The target is the DUF5071 domain-containing protein from Paenibacillus.

Target sequence: MLQERGSHVKIDNLPTDKHDFKSVELLAGLEESQVIPLIPKLLEWVQDINWPIAAAVADLLQKYKVHTVSHIEAVFLLRNDSIWIYNILAYLMNEWDSRSVSALSSSILKLAQAPDVYEDTDLLAVEMLWKHRLITKKAAAVLLETKLSDTEGMLNRFTAEQRNLYQTMENERLHILGTDPAQMMNHLLNYSDETFGQKRELENLLRRQEEIAATINRIME

Starting minibinder sequence: MTLEEFLKILLRFIAKGQPAARDFFENYLEAAGQRAHHARRLAKKVEGADEEVIDEVLEEVLEEI

Structure prediction before any mutation:
């Protein structure tokens, strides 16, 4: 019935797709020695929290915190996937004890010091260090105030004319969003790629300014 | 044009690096109830991609919306 091909038992029970809850359940019942080699692949399921099994895999990995540290550090140091880093911080490590978080303190500090304007992983990193008493309130404030000042400096590059134009564009987009596709295509053709690029940059800087302020408020309260 | 045709055109523009197409795609998915990070991950997957990856992402999007 459970015949393995070849002469040895294979216990590679990695999920085959985003809906494979059965494999995650089976992994939960395996011996530690059987799961540890699979941890780098299991960690990949945290890349997108929208994947149905992502939460189940993150829960499984809670049993193996010590063994995930080297792999998480590699993800943080490579820094080629900020969304993966975000999800590791926010969803995998969110409930970790301070001792476990401390094992990654050096790499988390590097994340905190390196701006991530699009995904805010640096802000999550500052807050994680502060929550676990790995950074002082004063040092966290200096990092966050520097990030806020830099963001405000970038915002100052936009003129009142640019801001008015981008607000008009955004009002148009919101009005046509979800209407027939021809109207959406016409909106895309009305402005240059450069104009859209600058609008997107301004909108992201405004979002980041708000997020930095919110992070300051949570830490300084 | 149909929604599927429009979405495929957006994905082709995203593959060529056009920022407005990426902006429309991400915001369209968010308005349809998808998480922002998921929309950004799909858009990032398409950057520089060939038609096979574009078709794969299109199929995933159509299932989700």
């Amino acid at each position: 019935m459970l015949q393995e091909r070849g002469s040895h038992v294979k216990i590679d029970n990695l999920p085959t797709d985003k809906h494979d809850f059965k494999s995650v359940e089976l992994l939960a019942g395996l011996e530690e020695s059987q799961v540890i080699p699979l941890i780098p692949k299991l960690l990949e399921w945290v890349q997108d929290i929208n994947w149905p099994i992502a939460a189940a895999v993150a829960d499984l990995l809670q049993k193996y915190k010590v063994h995930t540290v080297s792999h998480i550090e590699a993800v943080f140091l490579l820094r080629n996937d900020s969304i993966w880093i975000y999800n590791i911080l926010a969803y995998l490590m969110n409930e970790w004890d301070s001792r476990s978080v401390s094992a990654l303190s050096s790499s988390i500090l590097k994340l905190a010091q390196a701006p991530d304007v699009y995904e805010d992983t640096d802000l999550l990193a500052v807050e994680m260090l502060w929550k676990h008493r790995l950074i002082t309130k004063k040092a966290a404030a200096v990092l966050l105030e520097t990030k806020l000042s830099d963001t405000e400096g970038m915002l100052n590059r936009f003129t009142a004319e640019q801001r008015n134009l981008y607000q008009t564009m955004e009002n148009e987009r919101l009005h046509i969003l979800g209407t027939d596709p021809a109207q959406m295509m016409n909106h895309l053709l009305n402005y240059s790629d450069e104009t859209f690029g600058q609008k997107r940059e301004l909108e992201n800087l405004l979002r980041r300014q708000e997020e930095i302020a919110a992070t300051i408020n949570r830490i300084m309260e | 044009m149909t929604l599927e045709e429009f979405l495929k055109i957006l994905l082709r523009f995203i593959a060529k690096g056009q920022p407005a197409a990426r902006d429309f795609f991400e915001n369209y998915l968010e308005a349809a109830g998808q998480r922002a990070h998921h929309a950004r991950r799909l858009a990032k997957k398409v950057e520089g991609a060939d038609e096979e990856v574009i078709d794969e992402v299109l199929e995933e999007v159509l299932e989700e919306i």

All structures and binding effects here are computed, not measured, and may be mistaken.

The first variant changes binder Ala20 to Tyr and Arg35 to Met. Ala20, in helix 2, rests on target Phe196, while the loop residue Arg35 only grazes target Ile49, Asn50 and Tyr91. The bottom line on this pair is poorer predicted binding, so the starting sequence remains the working design. The variant has no reliable modelled placement, leaving no contacts to explain the loss.

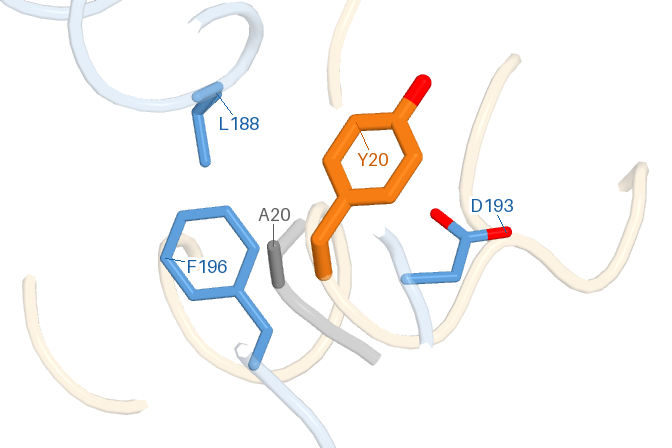
Binder Ala20 to Tyr, with the old side chain in gray, the new one in orange, and target Leu188, Asp193 and Phe196 in blue. The close-ups each come from a single predicted structure, whose polar contacts are dashed; the text goes by what most predictions agree on, which may be fewer bonds.

In helix 3, the binder edit His37 to Arg replaces a residue that lies against target Ile83 and Tyr86 and hydrogen-bonds to Glu119. Against the working design, it likely wins on binding, and it is carried forward. Arginine keeps the packing, forms a salt bridge with target Glu119 and hydrogen-bonds to that residue's backbone. Binder Gln34 also gains a hydrogen bond to target Asn50. A longer, reliably positive side chain probably suits the glutamate better.

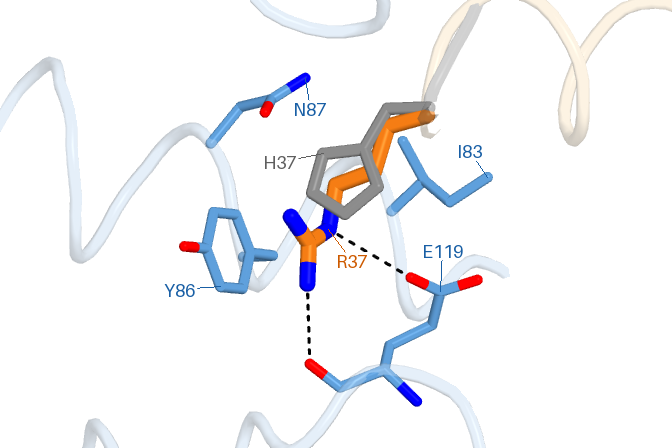
Binder His37 to Arg, with target Ile83, Tyr86, Asn87 and Glu119.

One helical turn away, binder Arg40 also forms a salt bridge with target Glu119. As a result of changing Arg40 to Ala, predicted affinity is lost, and the edit is dropped. Alanine merely brushes target Ile83. The missing charge pair is the likely cost, and a new hydrogen bond from binder Asn27 to target Arg173 does not appear to repay it.

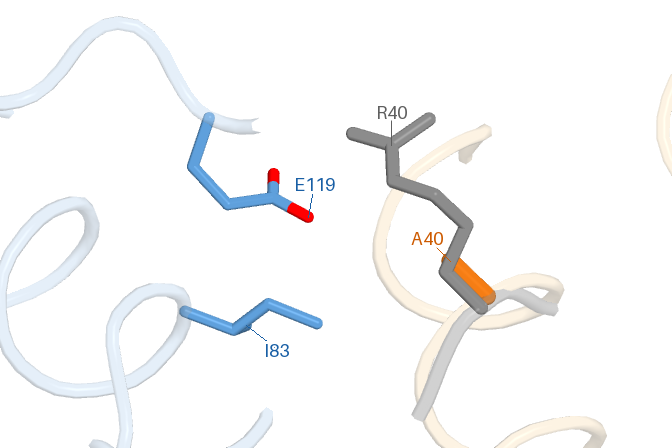
Binder Arg40 to Ala, with target Ile83 and Glu119.

Binder Arg40 to Phe replaces the same partner of target Glu119 with an aromatic ring. The edit appears highly detrimental to predicted binding, so arginine stays. No dependable bound structure emerges, but together with the alanine result, this suggests that the position needs a charge for which hydrophobic bulk cannot substitute.

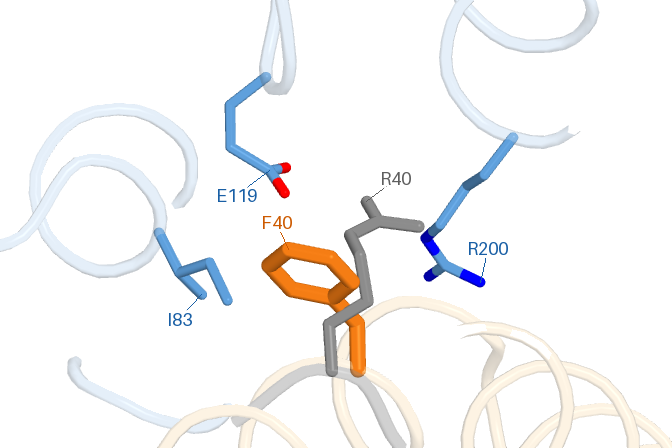
Binder Arg40 to Phe, with target Ile83, Glu119 and Arg200.

The next variant combines binder Leu10 to Phe with Ala20 to Leu. Leu10, in helix 1, just reaches target Leu188, and Ala20 sits on target Phe196. The bottom line is much poorer predicted binding, and neither edit is kept. Both new side chains press on target Leu188, and Leu20 still meets Phe196. However, binder Phe6 loses contact with target Met184, and binder Glu64 loses its salt bridge to target Lys18. Added bulk at either position may shift how the binder sits.

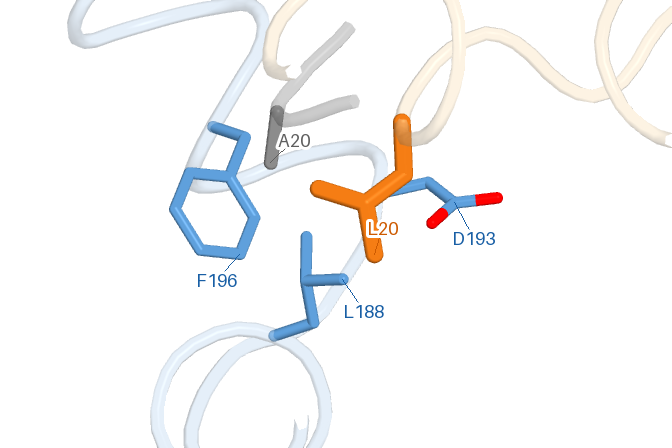
Binder Ala20 to Leu, with target Leu188, Asp193 and Phe196.

Binder Arg41 to His alters a helix 3 residue that lies against target Gln47 and Asp48, hydrogen-bonds to the Gln47 backbone and forms a salt bridge with Asp81. Against the working design, this variant likely loses on binding and is set aside. Histidine touches target Gln47, Asp48 and Ile83 but makes neither polar bond. Its small ring may offer too little packing in exchange.

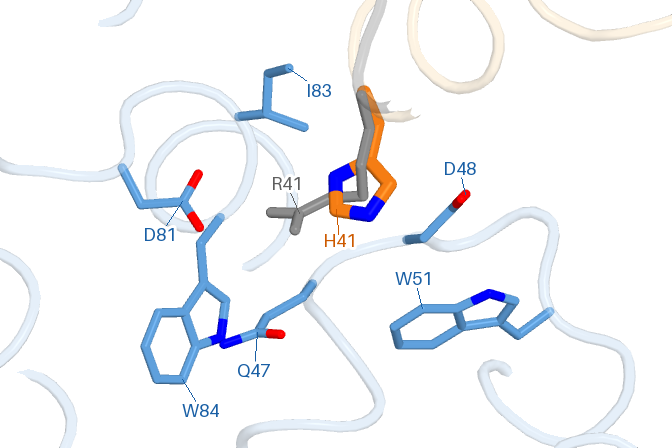
Binder Arg41 to His, with target Gln47, Asp48, Asp81 and Ile83.

Binder Thr2 to Lys falls in the N-terminal loop, where threonine has no lasting contact with the target. As a result of the edit, predicted affinity is neither clearly gained nor lost, and Thr2 stays. Lysine finds no steady partner either, which probably explains the indifference.

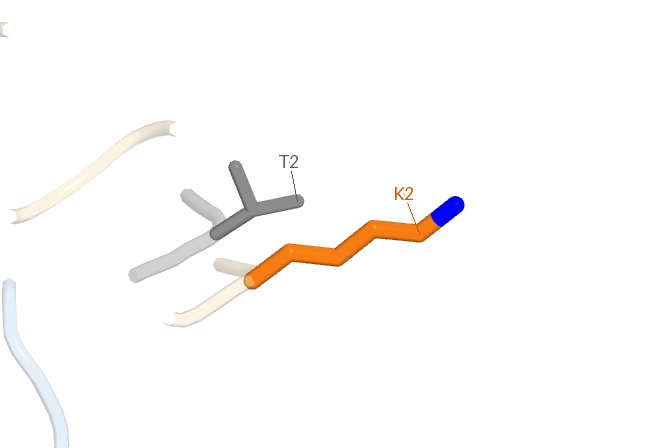
Binder Thr2 to Lys, with no target residue near enough to be drawn.

Back in helix 3, binder His38 to Arg replaces a ring that both nestles against and hydrogen-bonds to target Asp48 and Asn50. The edit appears very harmful to modelled binding and is discarded. Arginine forms a salt bridge with Asp48 and still touches Asn50, but the histidine's hydrogen bonds vanish. Some contacts form elsewhere, while binder Ile9, Gln34 and Glu64 lose their links to target Met185, Asn50 and Lys18, respectively. Shape and hydrogen-bond geometry seem to matter more here than opposite charge.

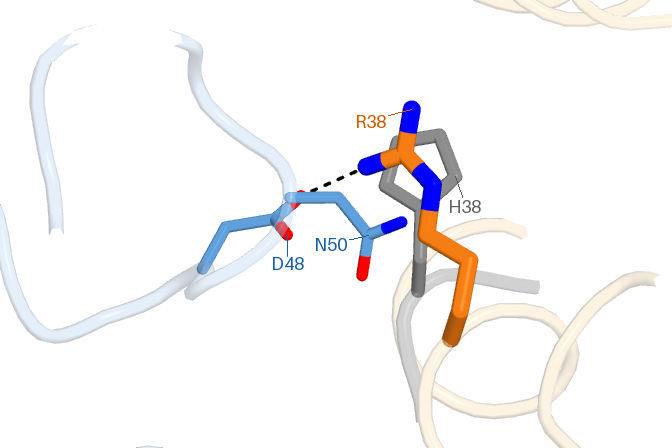
Binder His38 to Arg, with target Asp48 and Asn50.

Another variant pairs binder Phe24 to Leu with Arg37 to Leu. Phe24, in helix 2, lies among target Arg173, Leu177, Met184, His187 and Leu188, while Arg37 engages target Ile83, Tyr86 and Glu119. The net prediction is far poorer binding, so both edits are dropped. Leu24 reaches only Arg173 and Leu188, and Leu37 keeps its packing but cannot bond to Glu119. Reduced hydrophobic contact, the lost charge pair or both could be responsible.

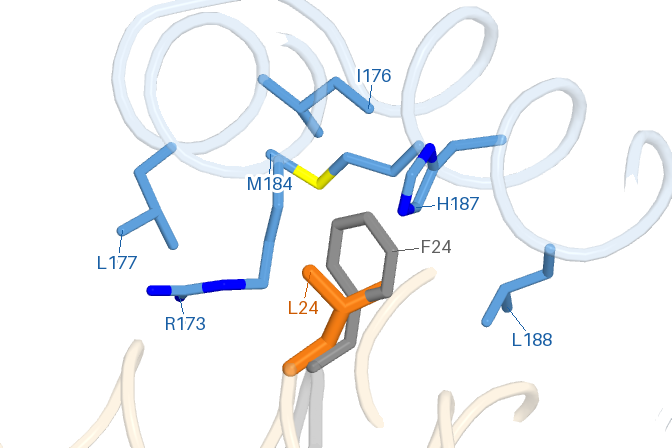
Binder Phe24 to Leu, with target Arg173, Leu177, Met184, His187 and Leu188.

Binder Pro19 to Glu and Arg41 to Tyr come next. Pro19, early in helix 2, rests on target Asp193, Phe196 and Gly197, and Arg41 engages target Gln47, Asp48 and Asp81. Against the working design, the pair likely wins on binding, and both edits are carried forward. Glu19 forms a salt bridge with target Arg200, and the backbones of binder Glu19 and Ala20 hydrogen-bond to target Asp193. Tyr41 lies against target Asp48, Trp51 and Ile83.

Elsewhere, binder Phe6 and Tyr28 gain packing, while Phe13, Gln34 and Arg37 give up some contact. Like histidine, tyrosine forfeits the bridge to target Asp81. Its larger ring may compensate by reaching Trp51, or Glu19 may supply the gain, since neither edit is tested alone.

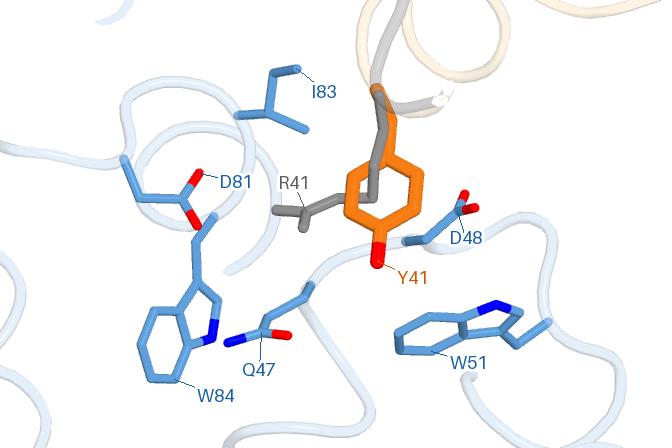
Binder Arg41 to Tyr, with target Gln47, Asp48, Trp51, Asp81 and Ile83.

Binder Arg37 to Ser and Lys44 to Arg both alter helix 3. Arg37 now touches target Ile83, hydrogen-bonds to Tyr86 and pairs with Glu119. Lys44 bonds to the backbone of target Asn80 and pairs with Asp81. As a result of these edits, much predicted affinity is lost, and neither is kept. The bound arrangement is too uncertain to interpret. Serine is probably too short to replace arginine, although the edit at position 44 may also contribute.

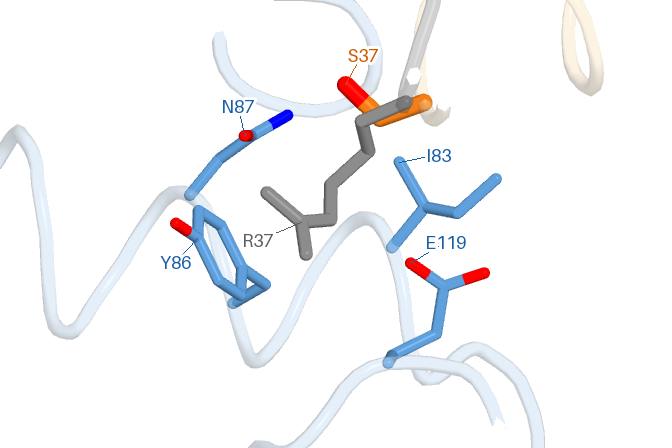
Binder Arg37 to Ser, with target Ile83, Tyr86, Asn87 and Glu119.

The following variant changes binder Phe6 to His and Gln34 to Phe. Phe6, in helix 1, covers target Pro181, Met184, Met185 and Leu188, whereas the loop residue Gln34 only skims target Asn50. The combination appears strongly detrimental to computed binding and is set aside. No trustworthy complex is obtained. A polar histidine would plausibly suit that hydrophobic patch poorly, but its effect cannot be separated from that of Phe34.

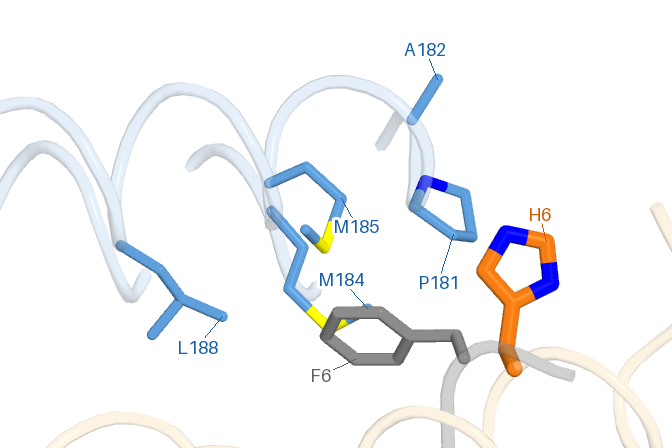
Binder Phe6 to His, with target Pro181, Met184, Met185 and Leu188.

In helix 2, binder Asn27 to Lys replaces a residue that leans on target Arg173. The bottom line is improved predicted binding, and the edit joins the working design. Lysine keeps that contact and forms salt bridges with target Glu170 and Glu203, while binder Tyr28 gains contact with target Leu177. Attraction to the glutamates seems to outweigh repulsion from nearby target Arg173 and Lys199.

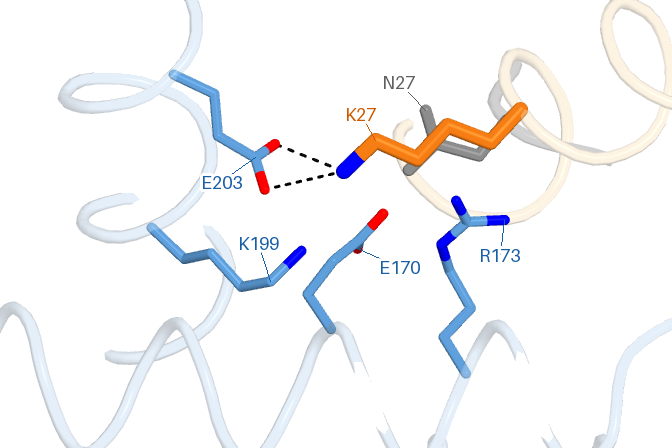
Binder Asn27 to Lys, with target Glu170, Arg173, Lys199 and Glu203.

Binder Ala20 to Ile is then combined with His38 to Lys. Ala20 touches target Phe196 and bonds through its backbone to Asp193, and His38 hydrogen-bonds to target Asp48 and Asn50. Against the working design, the pair likely loses heavily on binding and is dropped. Ile20 adds contact with target Leu188, while Lys38 trades the hydrogen bonds for a salt bridge to Asp48. That trade resembles the one made by arginine, though crowding at position 20 could also matter.

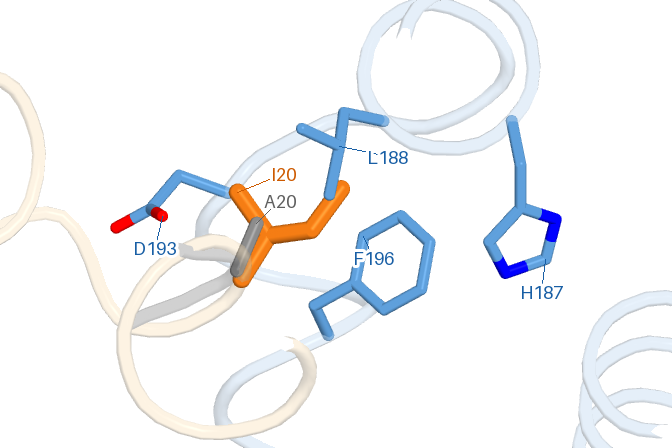
Binder Ala20 to Ile, with target His187, Leu188, Asp193 and Phe196.

Binder Arg35 to His changes a loop residue that now rests on target Ile49. As a result, predicted affinity is essentially unchanged, and Arg35 stays. Histidine leaves Ile49 and only grazes target Tyr91, suggesting that this loop contact contributes little.

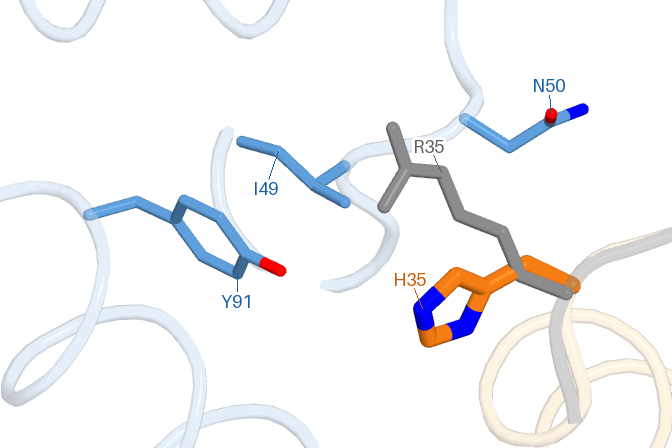
Binder Arg35 to His, with target Ile49, Asn50 and Tyr91.

The best design overall carries Pro19 to Glu, Asn27 to Lys, His37 to Arg and Arg41 to Tyr. Its interface is modelled with confidence, and it is predicted to bind far better than the start.

Final sequence: MTLEEFLKILLRFIAKGQEAARDFFEKYLEAAGQRARHARYLAKKVEGADEEVIDEVLEEVLEEI

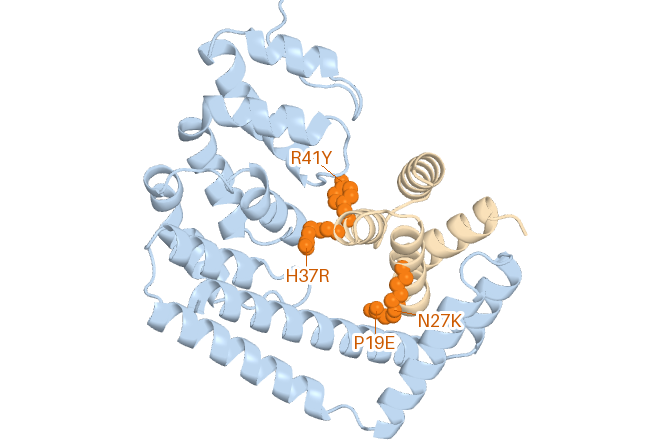
The whole final complex, with the target in pale blue, the binder in pale orange and the side chains that differ from the start as orange spheres.

Against this target, the predictions favor long, positive binder side chains at positions 37 and 40, facing target Glu119, and at 27, facing target Glu170 and Glu203. At binder position 38 they favor histidine, hydrogen-bonded to target Asp48 and Asn50. On the less direct evidence of paired edits, they also favor phenylalanines at 6 and 24 over the hydrophobic patch around target Met184 and Leu188, a small residue at 20 against target Phe196, and glutamate at 19 together with tyrosine at 41, near target Arg200 and Trp51, respectively.

Binder positions 2 and 35 seem to matter little. The predictions argue against removing the positive charges beside target Glu119, adding bulk at binder position 20, placing histidine at 41, or exchanging the hydrogen bonds of His38 for a salt bridge.